# Fitting a Minibinder to the Surface of a CRISPR-Associated Protein

How does a small protein grip a surface that mixes greasy and charged groups? This site, on a CRISPR-associated protein from Bacillota, centres on a helix displaying alanines, a threonine, a methionine and a lysine. A serine and a valine lie toward one end, and two aspartates lie in loops. A binder has to cover the nonpolar atoms while giving partners to any polar groups it takes away from water.

The target sequence: MFINFSNHPSVRWSAEQTAAAMKFGDIADVPFPDVPAGADTAAVSGLADEYCARILDLRADAVLVQGEMSLSFAVAGRLQRNGVAVLCACSERVCETSVLDDGSTERRSVFRFVRFRRYPLLV

The starting minibinder, 63 residues long: MKRLKFSSLSSEIVEAGLMMALRRLGESIDSVPESEWRSALEDIVNEDPRLKKFFAERLLKAV

Predicted structure:
Amino acid sequence: MFINFSNHPSVRWSAEQTAAAMKFGDIADVPFPDVPAGADTAAVSGLADEYCARILDLRADAVLVQGEMSLSFAVAGRLQRNGVAVLCACSERVCETSVLDDGSTERRSVFRFVRFRRYPLLV
Amino acid sequence: MKRLKFSSLSSEIVEAGLMMALRRLGESIDSVPESEWRSALEDIVNEDPRLKKFFAERLLKAV
Repeated sequence: MFINFSNHPSVRWSAEQTAAAMKFGDIADVPFPDVPAGADTAAVSGLADEYCARILDLRADAVLVQGEMSLSFAVAGRLQRNGVAVLCACSERVCETSVLDDGSTERRSVFRFVRFRRYPLLV
Repeated sequence: MKRLKFSSLSSEIVEAGLMMALRRLGESIDSVPESEWRSALEDIVNEDPRLKKFFAERLLKAV
């Protein structure tokens, strides 16, 4: 089971990102919650306890954790202590040049999925 | 629902899809010759309504 704990619905992923996640098993989304700017550390810890328990109940083999920094850190550490692989999605900027119908050129950037990367082990 | 065909999918996507499908069955991709991966994936997916929906929505982008 691959759990998408982010705000990017997996149905919207590129074929390459979908293929990379499929190697871990079935894909399920757990939308990343909004973390209020005024929330204190205890509130973030409570959210992390709730979401970690929910993700573990789904029997996750790997989890993409990508969202608000403090909650991401708190969830990632809890999942790792439970033996769950925690990943981030890595993309690179690719510049393309094209010739338009009027003969002019256009230079644009696209982001291309490269890989999932394991979070370094948190202590 | 109409039988899905995977001729348009890249070999990389076929490999990943077959790994996912066989994992549900407790099987390894090593049990299938590479020349048969595309047809094996088609057979497995078309017999499982959940997989059929998944591939249609995400990899074949059917309307």

At the start, A16, M19 and M20 of the binder's first helix lie across the target from A19 to D26. Binder R23 and R24 form salt bridges with target D61 and D26, respectively. Binder F54 in the third helix and L59 in the following loop both touch target T18 and M22, while binder R58 reaches target S10 and V11.

Each mutant is made from the best binder so far, the incumbent, and compared with it. All structures and binding outcomes here are computational estimates, and none has been measured.

## The arginines and the scaffold

Q: Would ordering R to N at position 24 with R to E at position 58 give us a better binder than we have now?

A: No, the prediction is a far worse one. Binder R24 pairs with target D26, and binder R58 hydrogen-bonds to target S10. Asparagine cannot form a salt bridge and glutamate reverses the charge, so either could be responsible. The mutant has no reliable placement on the target from which to read new contacts.

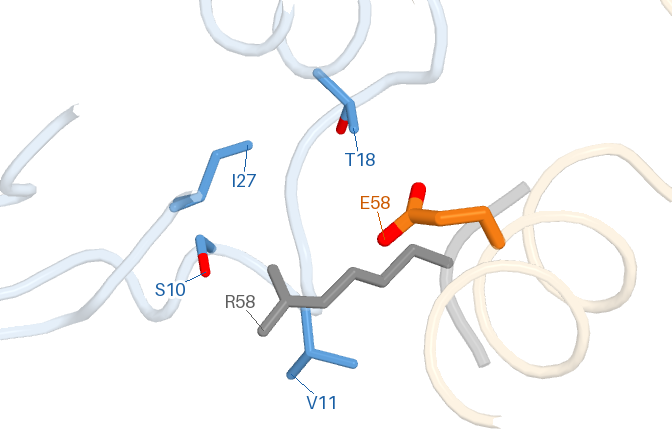
R to E at position 58, laid onto the earlier pose, with the old side chain gray, the new one orange, and target S10, V11, T18 and I27 blue. Throughout, dashed lines are the polar contacts of just the one model drawn; a bond that most other predictions lack is treated as absent in the text.

Q: Is the effect on affinity of S to G at position 31 with A to V at position 40 positive, negative, or null?

A: Negative, as modelled. Neither binder S31, in a loop, nor A40, in the second helix, keeps a steady hold on the target, yet the mutant's position becomes uncertain. The contacts do not explain this.

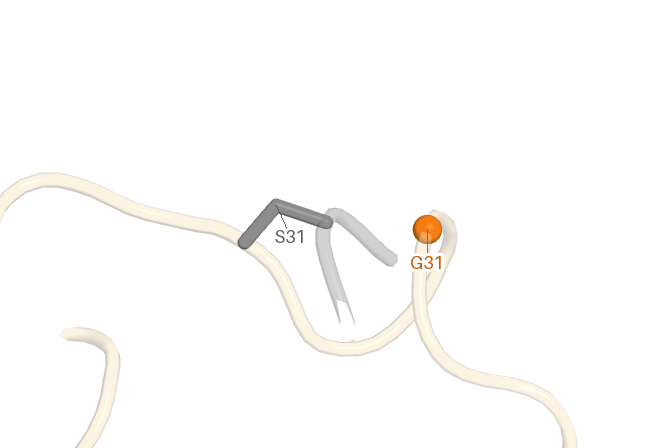
S to G at position 31, with no target residue close enough to draw.

Q: Is A to V at position 40, alone, likely to harm binding?

A: Yes, it is predicted to be harmful, again with no dependable pose. Valine therefore does damage without the glycine. Its branched side chain suits helices less well than alanine's methyl and may disturb the binder's own fold.

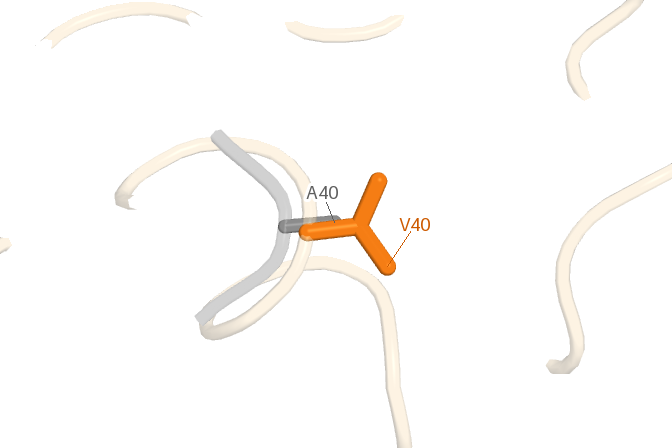
A to V at position 40, with no target residue near enough to show.

## Facing the target helix

Q: If L to S at position 59 went into the binder, would the complex be more or less stable?

A: More stable, by prediction, and this mutant becomes the incumbent. The leucine rests against target A15, T18 and M22, whereas the serine only grazes A15. Elsewhere, binder F54 loses target T18, but binder E12 gains target A19, and binder I13 gains target A19 and M22. Removing bulk may let the first helix settle closer.

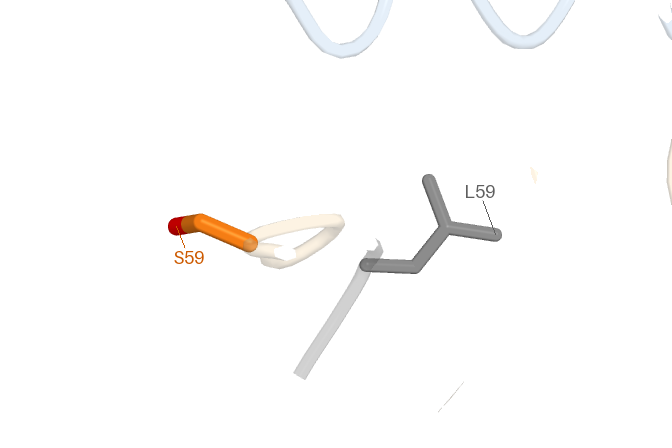
L to S at position 59, with the old binder laid onto the new pose and no target residue close enough to draw.

Q: Would ordering A to F at position 16 give us a better binder?

A: No, we should expect a much worse one. Binder A16 nestles against target A19, M22 and K23. A phenyl ring probably cannot fit there, and the mutant finds no convincing seat.

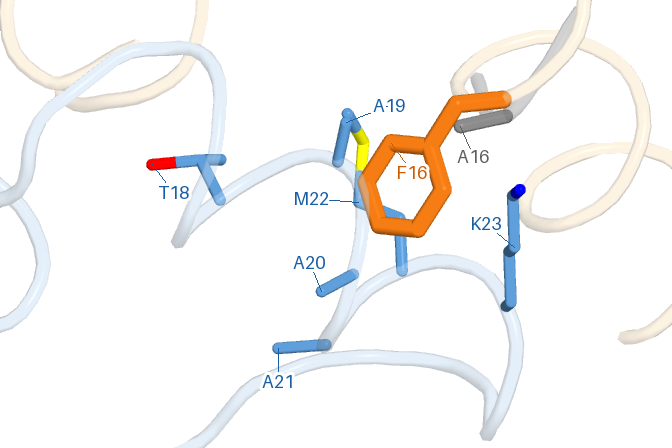
A to F at position 16, overlaid on the earlier pose beside target A19, M22 and K23.

Q: Is the effect of F to M at position 54 on affinity positive, negative, or null?

A: Strongly negative in the prediction. Binder F54 lies against target M22 and I27, and with methionine the docking becomes doubtful. Both side chains are hydrophobic, which suggests that the ring's shape matters too.

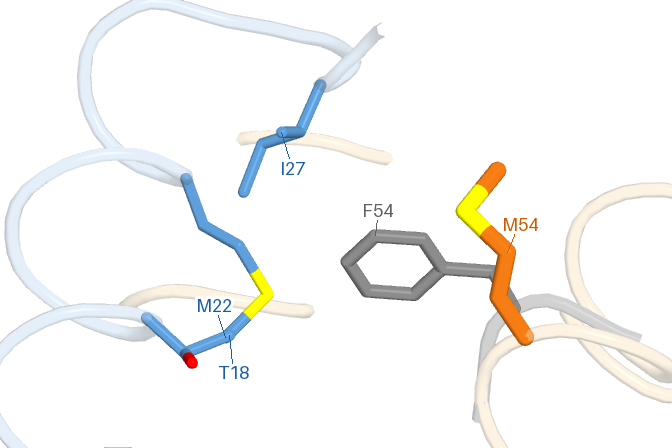
F to M at position 54, set on the earlier pose with target T18, M22 and I27.

Q: Is R to Q at position 23 likely to be harmful to binding?

A: Yes, it is computed to be very harmful. In this incumbent, binder R23 hydrogen-bonds to the backbone of target K23 and leans on target F24. Glutamine can also donate hydrogen bonds, yet yields no trustworthy pose. Arginine's reach and charge may suit the carbonyl oxygens exposed at the end of the target helix.

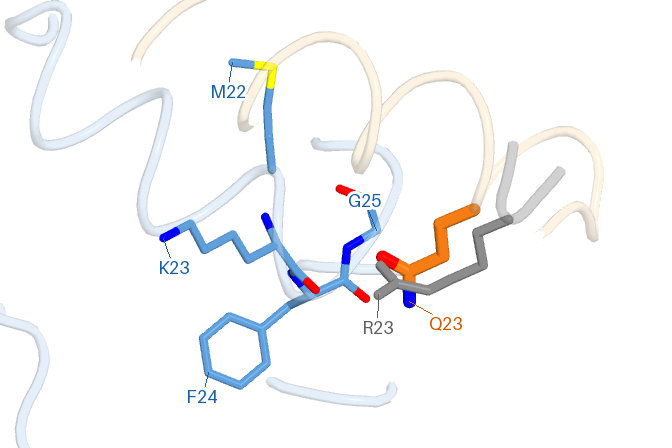
R to Q at position 23, placed on the earlier pose near target K23 and F24.

Q: With F to Y at position 54 and L to F at position 60, would the complex be more or less stable?

A: Far less stable, the model says, with no clear binding arrangement. Tyrosine brings a hydroxyl to the position facing target M22 and I27, while phenylalanine enlarges the one touching target T18. Either might spoil the fit, and this pair cannot separate them.

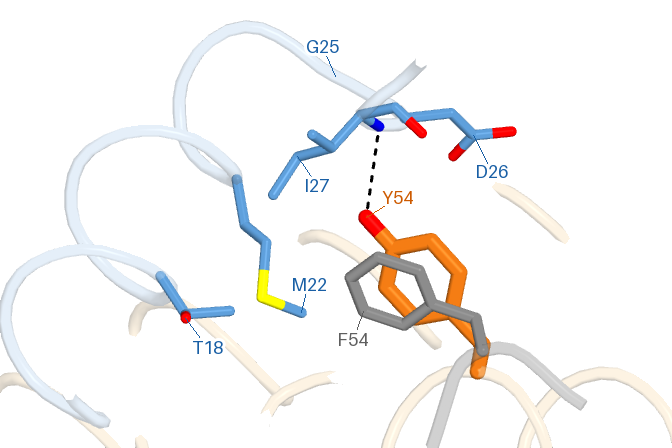
F to Y at position 54, with target T18, M22, D26 and I27.

Q: Would R to H at position 23 give us a better binder than the incumbent?

A: No, a far worse one is predicted, and its placement is unresolved. Histidine is short and mostly neutral. Like glutamine, it probably cannot reproduce arginine's reach to the backbone of target K23.

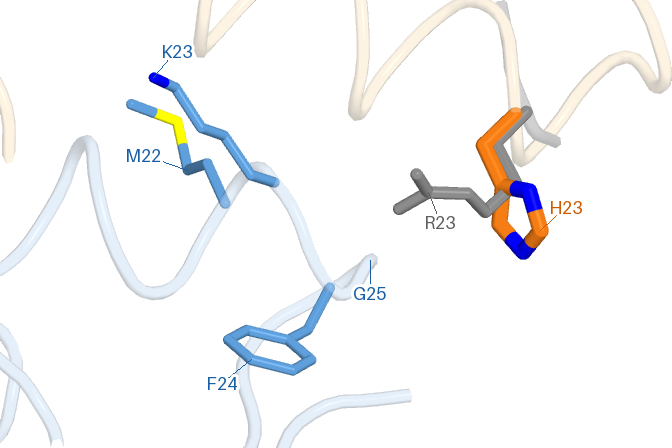
R to H at position 23, overlaid on the earlier pose by target M22, K23, F24 and G25.

## Across the binding face

Q: Is the effect on affinity of R to K at position 24 with W to R at position 37 positive, negative, or null?

A: Negative, as computed. Lysine keeps the packing and salt bridge with target D26, and binder position 37 has no lasting target contact before or after. However, binder E12 loses target A19 and binder I13 loses target M22. The first helix may shift, though neither replacement can be singled out as the cause.

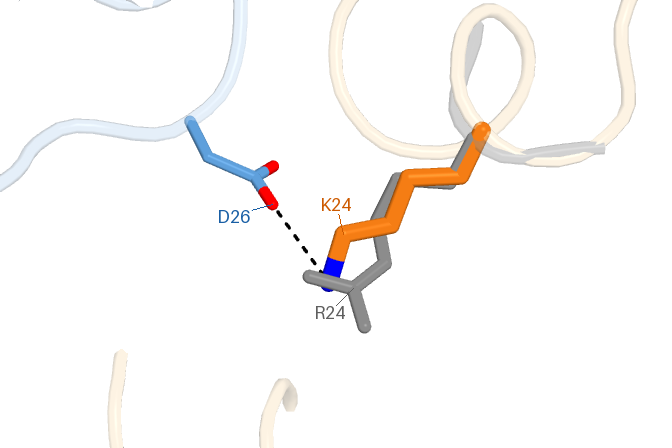
R to K at position 24, beside target D26.

Q: Is R to F at position 58 likely to hurt binding?

A: Yes, severely, according to the prediction. Binder R58 hydrogen-bonds to target S10 and lies along target V11. Phenylalanine could offer packing but has no side-chain donor, which may be why no credible pose emerges.

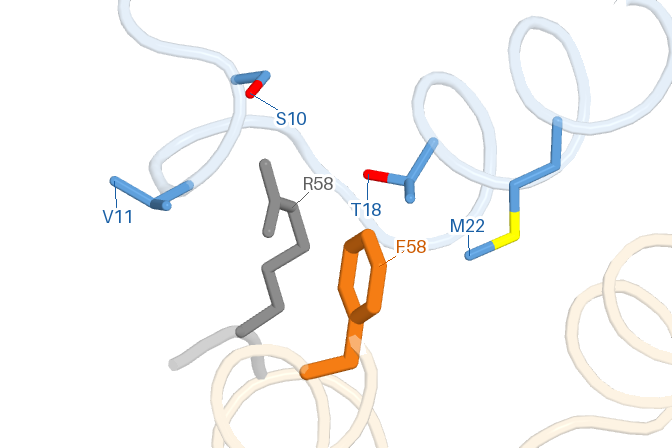
R to F at position 58, with target S10, V11, T18 and M22.

Q: If I to V at position 13 and W to R at position 37 went in together, would the complex be more or less stable?

A: More stable in the model, so both replacements enter the incumbent. Binder I13 presses on target A15, A19 and M22, while valine only brushes them, and binder E12 lets go of target A19. Binder R37 makes no steady contact. These lighter contacts do not explain the gain. R37 has now appeared in a worse mutant and a better one, but never alone, so the credit stays with the pair.

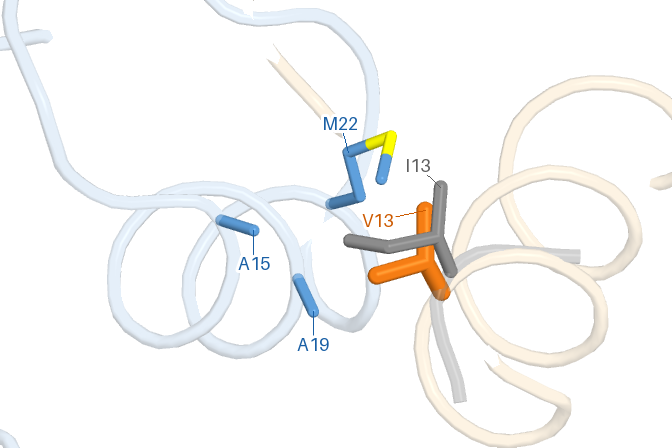
I to V at position 13, facing target A15, A19 and M22.

Q: Would ordering F to I at position 54 with S to M at position 59 give us a better binder?

A: No, the expected binding is far worse, and the mutant cannot be placed with confidence. Isoleucine removes the ring that meets target M22 and I27. Methionine restores bulk where serine skims target A15, perhaps undoing the earlier benefit. Either or both could be at fault.

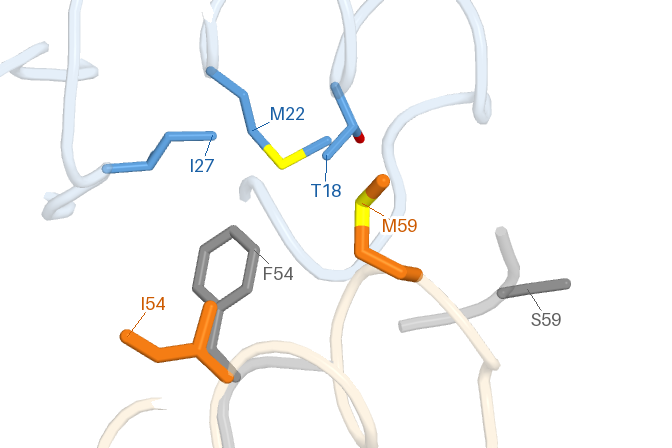
S to M at position 59 and F to I at position 54, laid onto the earlier pose with target T18, M22 and I27.

Q: Is the effect of A to L at position 16 on affinity positive, negative, or null?

A: Sharply negative, by prediction, with no settled pose. Leucine favors helices and is smaller than phenylalanine, yet it also fails. The space against target A19, M22 and K23 seems to admit little more than a methyl group.

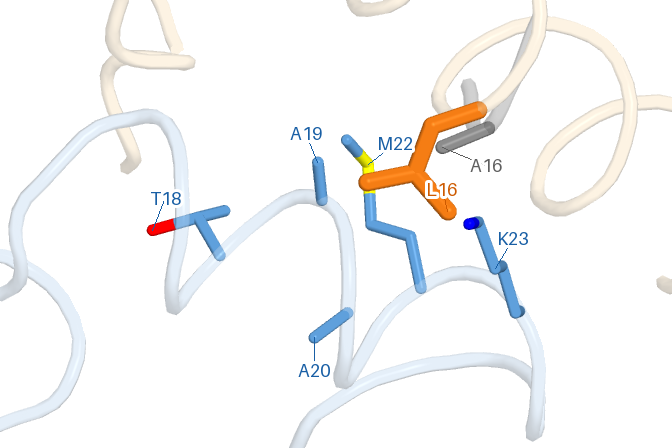
A to L at position 16, set on the earlier pose against target A19, M22 and K23.

## The third helix and its loop

Q: Is F to Y at position 54, on its own, likely to harm binding?

A: Yes, the modelled harm is large, and the docking is again uncertain. One added hydroxyl suffices, without any change at binder position 60. It may crowd target M22 and I27, or be buried without a partner. Together with the methionine result, this suggests a preference for a plain aromatic ring.

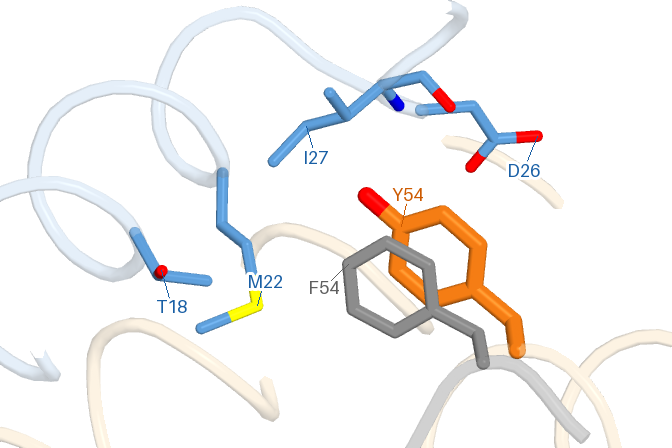
F to Y at position 54, overlaid on the earlier pose near target T18, M22, D26 and I27.

Q: If R to K at position 58 went into the binder, would the complex be more or less stable?

A: Much less stable, as predicted from a mutant that has no reliable pose. Lysine keeps the positive charge, so charge alone appears insufficient. Arginine's longer reach and flat guanidinium group may be what allow it to bond to target S10 while resting on V11.

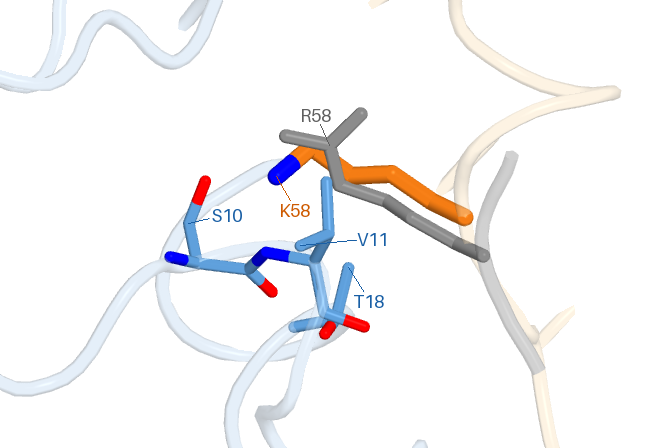
R to K at position 58, placed on the earlier pose with target S10, V11 and T18.

Q: Would ordering L to Q at position 60 improve on the binder we have?

A: No, the computed binding is far worse, and the mutant's orientation is unclear. Binder L60 sits against target T18. Glutamine is similar in size but polar, so this contact probably depends on a nonpolar surface.

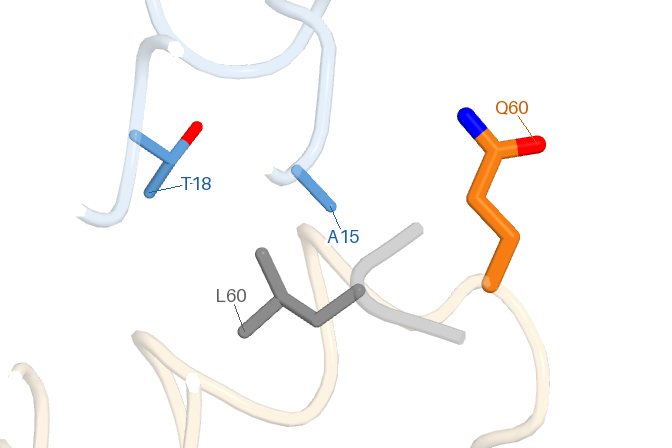
L to Q at position 60, laid onto the earlier pose beside target A15 and T18.

## Charges in and around the interface

Q: Is the effect of R to E at position 23 on affinity positive, negative, or null?

A: Heavily negative in the model, leaving no well-defined complex. Binder R23 donates a hydrogen bond to the backbone of target K23. Glutamate's carboxylate cannot do that, and it may also be repelled by target D26 and D61.

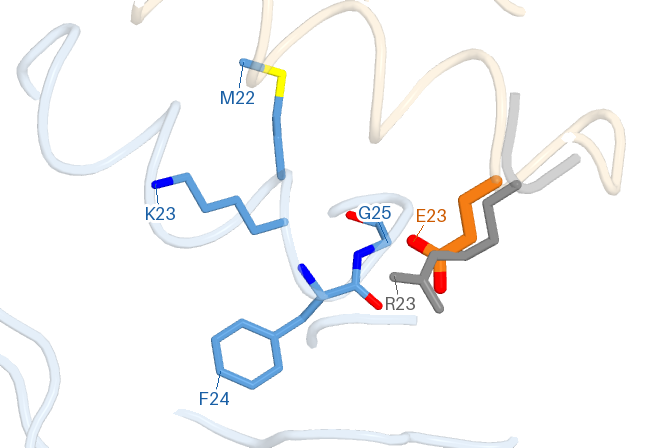
R to E at position 23, set on the earlier pose near target K23, F24 and G25.

Q: Is L to K at position 25 with E to K at position 34 likely to be harmful to binding?

A: No, it is predicted to be beneficial, and this mutant becomes the incumbent. Neither position holds a steady target contact, before or after, but binder L60 gains packing against target A15. Extra positive charge might complement the site's aspartates, or the fold might adjust. The contacts do not settle why the pair helps, or which replacement matters.

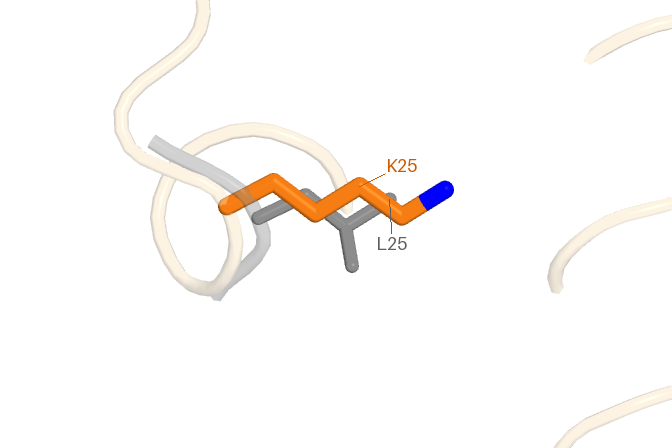
L to K at position 25, with no target residue close enough to appear.

## The whole interface

That incumbent is the best design overall, with a confidently modelled interface and far better predicted binding than the start. It carries I to V at position 13, L to K at position 25, E to K at position 34, W to R at position 37 and L to S at position 59.

Its sequence: MKRLKFSSLSSEVVEAGLMMALRRKGESIDSVPKSERRSALEDIVNEDPRLKKFFAERSLKAV

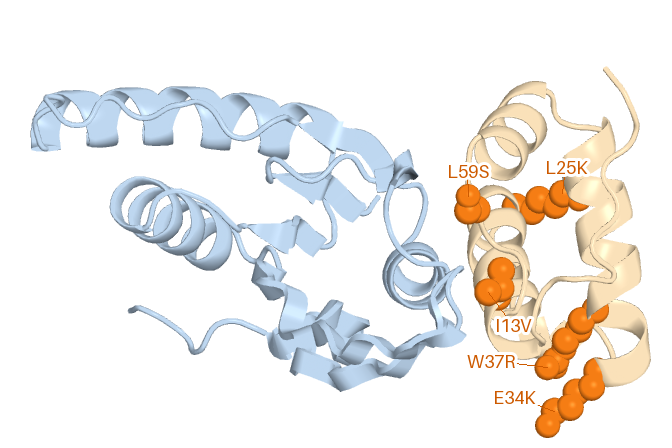
The final complex, with the target pale blue, the binder pale orange, and side chains that differ from the start as orange spheres.

So what does this target want? On the binder's first helix, the predictions favor a tiny A16 against target A19, M22 and K23, accompanied by V13 against target A15. Binder M19 covers target K23, and binder M20 covers target M22, G25 and D26, though neither is varied here. Binder position 23 favors arginine, which in the final model touches target F24 and pairs with target D61. Binder R24 pairs with target D26. Lysine can preserve that bridge, but appears only in a double mutant predicted to be worse.

Further along the binder, the predictions favor the plain ring of F54 against target M22 and I27, arginine at 58 for target S10 and V11, and nonpolar L60 against target A15 and T18. Binder F55 and E57 add untested contacts with target M22 and V11, respectively. At binder position 59, small serine is favored over leucine despite touching less. The positive residues at binder positions 25, 34 and 37 make no steady target contact and are supported only in combination with other replacements.

The predictions argue against bulk at binder position 16, shorter neutral or acidic residues at 23, valine at 40, methionine or tyrosine at 54, lysine or phenylalanine at 58, and polar glutamine at 60.